User: The target is an FtsK domain-containing protein from Couchioplanes caeruleus, and the sequence shown may be only one domain of it. The binder is a nanobody, and both chains are numbered sequentially from their first residue.
Target sequence: MPEPSTEGIAVGLSETDLGPARLQLFGADPHLLVFGDSETGKTNTLRVITAQLIRVREPEDLGIVVIDYRRTLLGAVPDEYQMAYCSTRTATETMSTELARLITDRLPPSNLTAEQLRGRSWWQGPEMVVVVDDYDMVATSAGNPLLSLVELLPYGRDVGLHLILARRAGGASRALFDPLLQRLGDLATAGLLHSGSRGEGPLACGVPATRLPAGRAIWARHTARSGPF
Starting nanobody sequence: QVQLQESGGGLVQAGGSLRLSCAASRSLDSFRRMNWYRQPPGMQRELVATIDLVGVADYADSVKGRFTISRDRARNTVYLQMNSLKPEDTGVYYCNAVRAYRRGEEPYNYWGQGTQVTVSS

Predicted complex (target, then binder):
């Protein structure tokens, strides 16, 4: 994998120019969606992203929460970075509630200067990255243990909350009624689209999945936005 | 500086219960992890239970099902409920807190003074 840089973390190599495809996770792109059918490379993508995060942040500045019901990510996060490892619904719901409480305390008060907002000086603590494998097993008709995070996602960069969520492409069109996926869609969340059926329609940034070789993905990004950066 | 104060140790018959407390001088949100360790007589200190920043607990195999770690944020206190105690649970129990983020020259972790637990047969 390419080296991390101040321009973001590498999520793969572009076919067009063989340079790294980069995500500004701690900047403009606070979250990531990963779609694909079974055995298309989603879990390996999560492993690669995790390795990149660990290279750019010290343990005191980065906490990783792993939601991994199938235990395919065991050992992916070193103990000093791992804030929680959740392989059951009960553990995930407990984690989500406590994380939401912690992150809510980071919401900016109304009287901050522009300098204080840029510096995030009103809170201290690690960036919190929640890595979700097999989201289709986590959010089901029986409920969604991650709902307490939904209202915090728009503040992700300001409060140090990041969601990296992998889901199978099959059935994703129905899953777009899921409140968490809807919120990520409203935020124009970037996506890595591994092999999947085009029939599921747009999955990230208006881009559908297509059939691809294993390990290949489409990098779907919202085009650059004007803003006060 | 962080101070950790354990209490609740004592002498108890096998099969009995104790609850240990660890009061912290700083908000529990400032710690990435809170741990209970124990040091049996003549042996090295060993991890017993852990609770992380987001509230997820884990346990050593020798205490699973018998011990429960919990916390009370309002009192900045972490607890270890110890049920079905056995003579091999005898030892000095230490509270340990791992800092959540770098603060100048603060140590990586903090230790309490320990509290003695003695389980008689």
């Amino acid at each position: 994998m390419p080296e991390p840089s101040t321009e973001g973390i590498a999520v793969g190599l572009s076919e067009t120019d063989l340079g790294p495809a980069r995500l500004q996770l701690f900047g403009a792109d606070p979250h990531l969606l990963v779609f694909g059918d079974s055995e298309t490379g989603k879990t390996n993508t999560l492993r690669v992203i995790t390795a990149q995060l660990i290279r750019v942040r010290e343990p005191e500045d980065l906490g990783i929460v792993v939601i991994d019901y199938r235990r395919t990510l065991l050992g992916a996060v070193p103990d000093e970075y791992q804030m929680a490892y959740c392989s059951t619904r009960t553990a995930t719901e407990t984690m989500s509630t406590e994380l939401a409480r912690l992150i809510t305390d980071r919401l900016p008060p109304s009287n901050l200067t522009a300098e204080q907002l840029r510096g995030r000086s009103w809170w201290q603590g690690p960036e919190m990255v929640v890595v979700v494998d097999d989201y289709d097993m986590v959010a089901t008709s029986a409920g969604n243990p991650l709902l307490s995070l939904v209202e915090l996602l728009p503040y992700g960069r300001d409060v140090g909350l990041h969601l990296i969520l992998a889901r199978r492409a099959g059935g994703a069109s129905r899953a777009l009624f899921d409140p968490l996926l809807q919120r990520l869609g409203d935020l124009a969340t970037a996506g890595l689209l591994h092999s999947g059926s085009r029939g599921e329609g747009p999955l990230a940034c208006g881009v559908p999945a297509t059939r691809l070789p294993a390990g290949r993905a489409i990098w779907a990004r919202h085009t650059a936005r004007s803003g006060p950066f | 500086q962080v101070q950790l104060q354990e209490s609740g140790g004592g002498l108890v018959q096998a099969g009995g219960s104790l609850r240990l407390s660890c009061a912290a001088s700083r908000s529990l949100d400032s710690f990435r992890r809170m741990n209970w360790y124990r040091q049996p007589p003549g042996m090295q200190r060993e991890l017993v239970a852990t609770i992380d920043l987001v509230g997820v607990a884990d346990y050593a195999d020798s205490v699973k099902g018998r011990f429960t770690i919990s916390r009370d944020r309002a009192r900045n206190t972490v607890y270890l409920q110890m049920n079905s105690l056995k003579p091999e649970d005898t030892g000095v129990y230490y509270c340990n807190a791992v800092r959540a983020y770098r603060r100048g020259e603060e140590p990586y972790n903090y230790w309490g003074q320990g509290t003695q637990v003695t389980v008689s047969s």
What does the binding site look like?

Model: It combines acidic and greasy surfaces. Target residues E58, E60, D61, D79, E80, E98 and D105 carry negative charge, while M83, A84, M95, L99 and L102 offer nonpolar surface. In the starting design, binder R32 and R33 in CDR1 hydrogen-bond to target backbone, and R33 also pairs with D79. Binder L53, V54 and V56 in CDR2 cover the greasy part, framework R71 and R73 pair with E98, and R99 and R102 in CDR3 pair with E60. These structures, and every change in binding discussed here, are a model's predictions; none of it has been observed in an experiment.

User: How does predicted binding shift, if at all, with the Y101G variant?

Model: It shifts upward, so the model favours this edit and G101 joins the current lead. Y101, in CDR3, hydrogen-bonds to target Q124 and rests against Q124 and G125. G101 gives that up for a backbone-to-backbone hydrogen bond with E60. The whole pose moves: binder A100 now meets P59 and E60, while R33 loses its contacts with D79 and Q82. Losing the bulky ring may let CDR3 settle closer to E60.

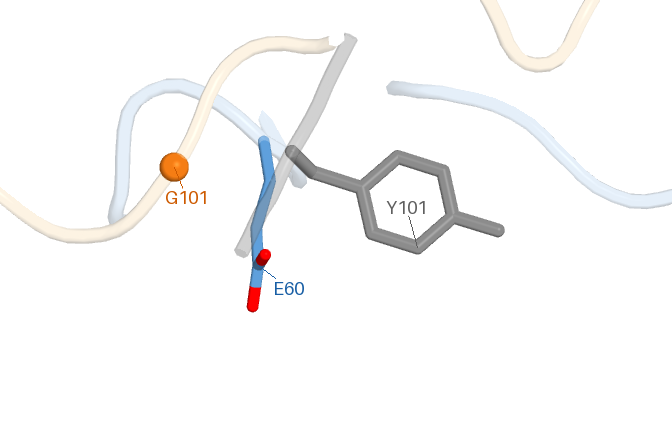
Y101G beside target residue E60, with the old side chain in gray, the new one in orange and the target in blue. Here and below, any dashes link polar atoms that lie close in one sampled model; a bond that most other predictions lack is treated as absent in the text.

User: Is R32Y + G101R predicted to be favourable or unfavourable for binding?

Model: Unfavourable, by a large margin, so the current lead stays as it is. R32, in CDR1, hydrogen-bonds through its side chain to the backbone of target P59, L62 and E80 and lies against M83; G101 has its backbone bond with E60. For the variant, the model finds no placement it trusts at either position, so new contacts can't be read. Tyrosine lacks arginine's positive charge, which may matter beside E80, but the two edits can't be separated.

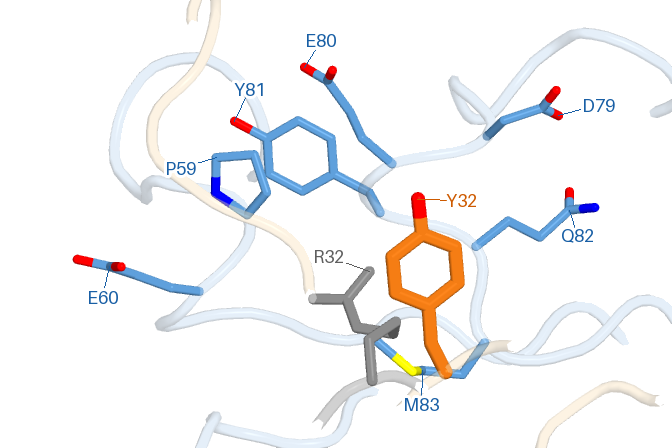
R32Y among target residues P59, E60, D79, E80, Y81, Q82 and M83.

User: True or false: the R33K + D52V variant is predicted to bind less tightly than the current lead.

Model: False; it is predicted to bind more tightly, and both edits are carried forward. The contacts explain little. In the shifted pose, neither R33 nor K33 in CDR1 holds a steady target contact. In CDR2, D52 only grazes target M83, and V52 grazes M83 and A84. Elsewhere, binder R102 gains a salt bridge with E60 and L53 leaves P126. An uncharged valine probably suits that nonpolar patch better than aspartate, though the gain belongs to the pair.

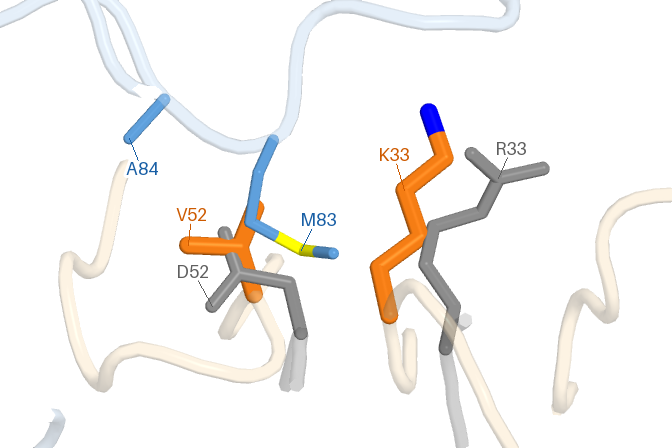
R33K and D52V, with target residues M83 and A84.

User: How does predicted binding shift, if at all, with the L53M + G55S variant?

Model: It shifts downward, and the current lead is unchanged. Both positions are in CDR2. L53 lies against target M83 and L102; M53 keeps those and adds P126 and M128. G55 lightly touches T94 and E98, whereas S55 lightly touches M83, A84 and T94. More contacts come with a worse prediction, so the contacts don't explain the result, and neither edit can be singled out.

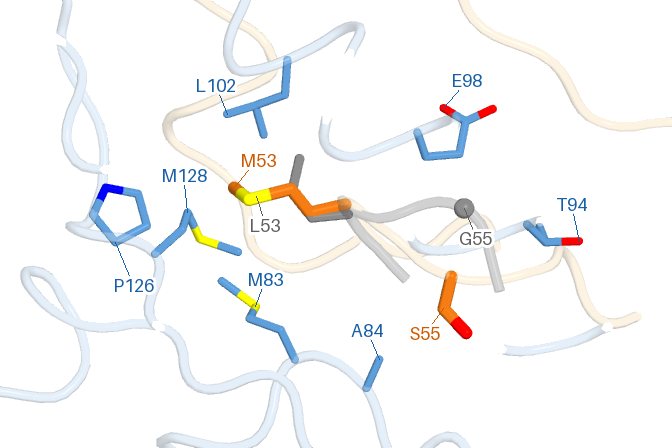
L53M and G55S near target residues M83, A84, T94, E98, L102, P126 and M128.

User: Is G55D + R102E predicted to be favourable or unfavourable for binding?

Model: Strongly unfavourable, so neither edit is kept. R102, in CDR3, forms salt bridges with target E58 and E60 and rests on E58. E102 has only slight contact with E58, P59 and E80. In CDR2, D55 trades G55's light touch on T94 and E98 for one on M83 and A84. The likely problem is charge: both edits add a negative group to a binder facing an acidic site. Their shares remain unknown.

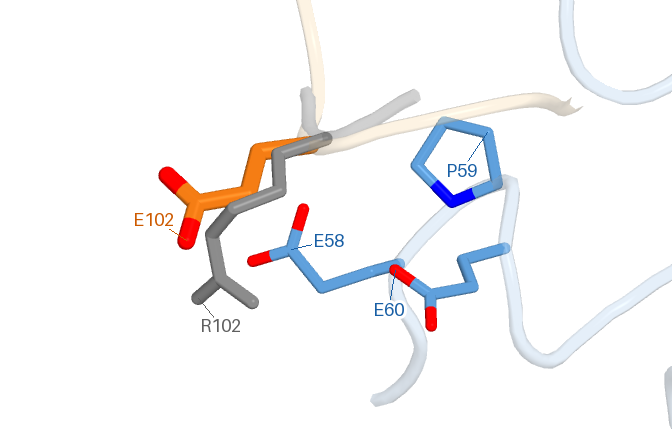
R102E beside target residues E58, P59 and E60.

User: True or false: the V54Y + G55Q variant is predicted to bind less tightly than the current lead.

Model: True, and the predicted loss is large; the current lead stands. V54, in CDR2, nestles against target M83, M95 and L99. Y54 keeps M83 and L99, reaches E98, L102 and M128, but loses M95. Next to it, Q55 lies on A84, and binder L53 loses its contact with M83. Two larger side chains may crowd this part of CDR2, though the pair doesn't show which one matters more.

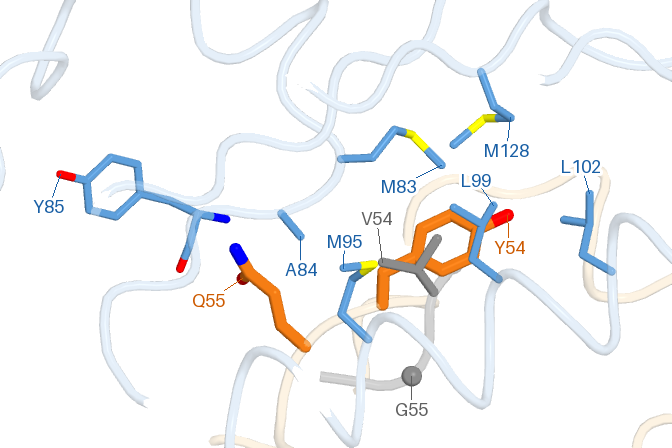
V54Y and G55Q near target residues M83, A84, Y85, M95, L99, L102 and M128.

User: How does predicted binding shift, if at all, with the R103M variant?

Model: It shifts downward, so R103 stays. This CDR3 arginine is a hub: its side chain hydrogen-bonds to the backbone of target I54, R55 and R57 and to Y81, and it forms a salt bridge with E58. Its own backbone also hydrogen-bonds to E58. M103 keeps that backbone bond and rests against Y81, but loses the rest. Methionine has neither the charge nor the hydrogen-bonding groups to replace them, which probably accounts for the drop.

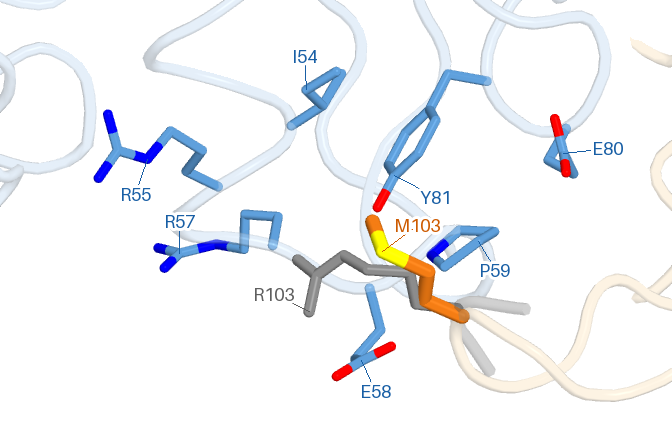
R103M among target residues I54, R55, R57, E58, P59, E80 and Y81.

User: Is G55N predicted to be favourable or unfavourable for binding?

Model: Unfavourable, and heavily so; G55 remains in the current lead. Here the CDR2 edit stands alone, so the predicted loss belongs to it. G55 hardly meets target T94 and E98, while N55 sits firmly against E98. Meanwhile binder R102 loses its packing on E58 and its salt bridge with E60. One inference is that any side chain here takes up space the interface needs.

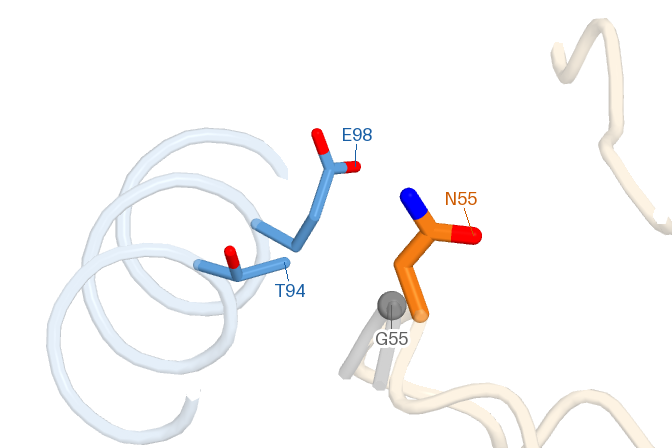
G55N beside target residues T94 and E98.

User: True or false: the G55P + G101M variant is predicted to bind less tightly than the current lead.

Model: True, by a wide margin, and neither edit is adopted. P55 presses on target E98, where G55 has only light contact. M101, in CDR3, keeps the backbone-to-backbone hydrogen bond with E60. Elsewhere, V54 loses M83, R71 loses its salt bridge with E98, and R102 loses the one with E60. Lost charge pairs fit a weaker prediction, but which edit causes them is unclear.

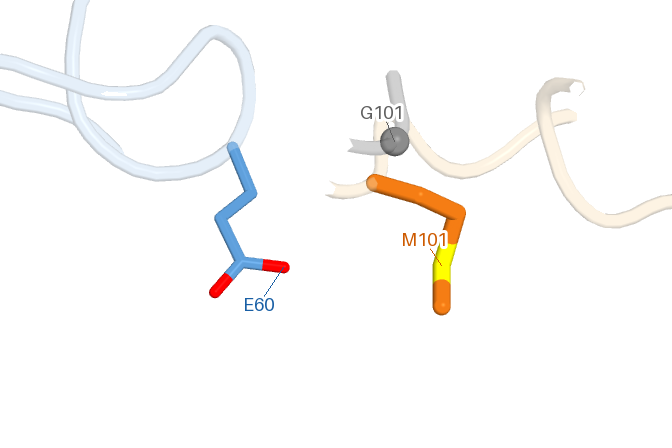
G101M beside target residue E60.

User: How does predicted binding shift, if at all, with the R32I + R102Y variant?

Model: It shifts sharply downward, leaving the current lead in place. In CDR1, R32 hydrogen-bonds to the backbone of target E80; I32 swaps that for contact with M83. In CDR3, Y102 still rests on E58 but loses R102's salt bridges with E58 and E60. Two positive charges leave an acidic site at once, a plausible reason for the drop, though the pair doesn't show how much each edit contributes.

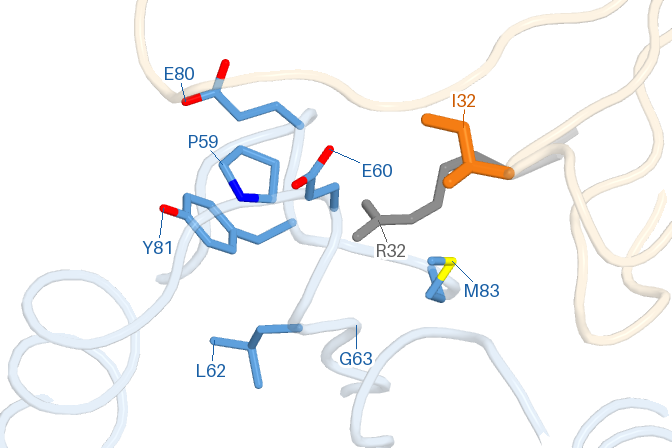
R32I among target residues P59, E60, L62, G63, E80, Y81 and M83.

User: Is V52N + A100V predicted to be favourable or unfavourable for binding?

Model: Neither; it looks roughly neutral, and the current lead is kept. In CDR2, V52 just brushes target M83 and A84, while N52's side chain hydrogen-bonds to the backbone of M83. In CDR3, V100 sits against P59 as A100 does. Binder L53 gains P126, but R102 loses its salt bridges with E58 and E60. The gains and losses may offset one another.

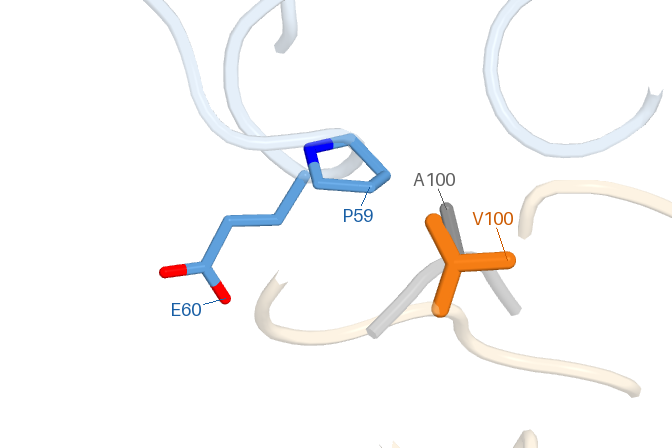
A100V beside target residues P59 and E60.

User: True or false: the R102F variant is predicted to bind less tightly than the current lead.

Model: False; predicted binding is about equal, so R102 stays. F102 still rests on target E58 but can't form R102's salt bridges with E58 and E60. The backbone bond between G101 and E60 also goes, while L53 gains P126 and D29 no longer sits near the like-charged D105. Contact from the aromatic ring may make up for some of the lost charge pairing.

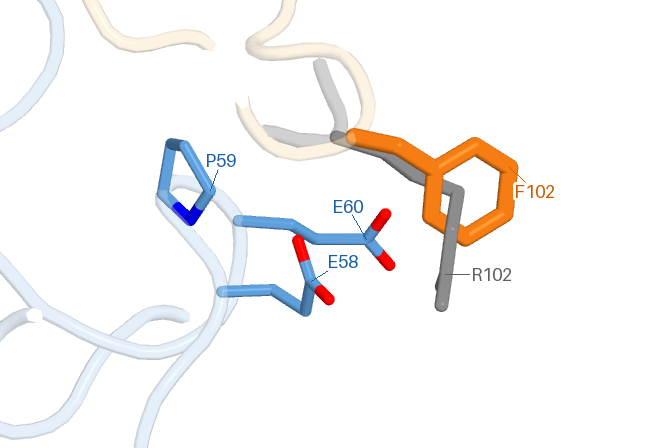
R102F beside target residues E58, P59 and E60.

User: How does predicted binding shift, if at all, with the V56N + G101H variant?

Model: It shifts downward, and the current lead holds. V56, in CDR2, lies against target M95; N56 meets T94 instead. H101 keeps the backbone bond with E60. V54 gains E98 and M128, but R102 loses both salt bridges. Polar asparagine is probably a poorer match for this greasy patch than valine, though the paired G101H edit leaves that unproven.

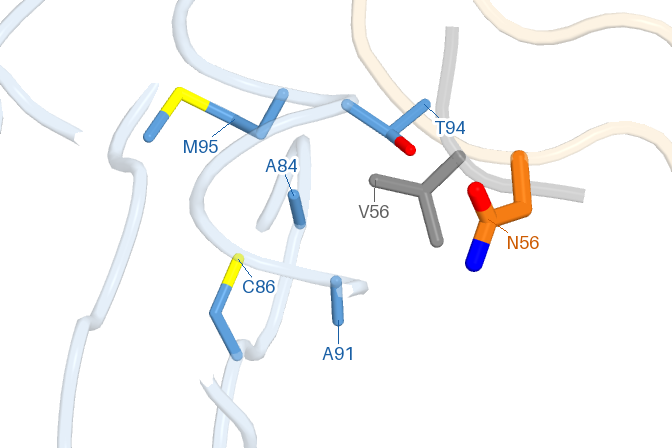
V56N near target residues A84, C86, A91, T94 and M95.

User: Is V54L predicted to be favourable or unfavourable for binding?

Model: Neither; the prediction is essentially level, and V54 is retained. L54 keeps V54's contacts with target M83, M95 and L99 and adds E98 and M128. Both side chains are nonpolar, which probably explains why they are interchangeable here, but the extra contacts bring no predicted benefit.

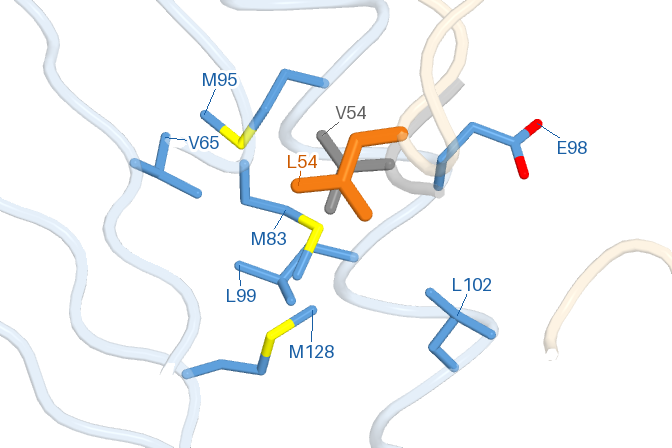
V54L among target residues V65, M83, M95, E98, L99, L102 and M128.

User: True or false: the S30D + E106G variant is predicted to bind less tightly than the current lead.

Model: False; it is predicted to bind more tightly, so both edits are carried forward. The contacts don't show why. Neither S30 nor D30 in CDR1 has a steady target contact, and in CDR3, E106 has none while G106 only skims E80. Removing a negative charge near an acidic site could help, but D30 adds one elsewhere, and the edits aren't tested apart.

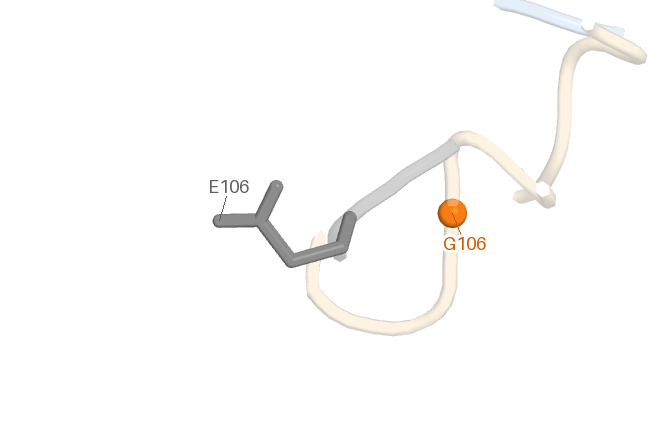
E106G, with no target residue close enough to be drawn.

User: Which design does that leave in front?

Model: The overall best combines Y101G, R33K, D52V, S30D and E106G, and it is predicted to bind far better than the starting design. In its modelled pose, K33 forms a salt bridge with target D79. Whether it binds in reality is unknown.
Final nanobody sequence: QVQLQESGGGLVQAGGSLRLSCAASRSLDDFRKMNWYRQPPGMQRELVATIVLVGVADYADSVKGRFTISRDRARNTVYLQMNSLKPEDTGVYYCNAVRAGRRGEGPYNYWGQGTQVTVSS

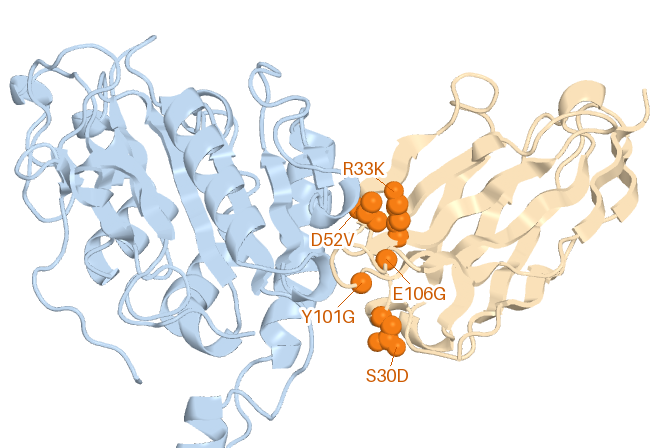
The whole final complex, with the target in pale blue, the binder in pale orange and the side chains that differ from the start as orange spheres.

User: So what does this target want from a binder?

Model: The predictions favour positive charge against the acidic surface and compact nonpolar side chains against the greasy one. R103 has the clearest case: it serves E58, Y81 and nearby backbone, and methionine alone weakens the prediction. R32 also looks worth keeping, though both of its replacements are tested alongside other edits. R102 is more forgiving, since phenylalanine is tolerated, but glutamate appears only in a much worse pair. R71 and R73 pair with E98 in the final model and are never varied.

In CDR2, position 54 accepts valine or leucine. L53 and V56 also suit the nonpolar surface, though the evidence against their replacements comes from pairs. G55 is best left as glycine: asparagine alone is predicted to be very damaging, and every pair that changes G55 also fares worse. At position 101, glycine is predicted to beat tyrosine; the larger replacements for that glycine appear only in losing pairs, so they are doubtful rather than excluded. Above all, the predictions favour leaving the space at G55 unfilled and keeping R103's charge, and they show that more modelled contacts need not mean tighter predicted binding.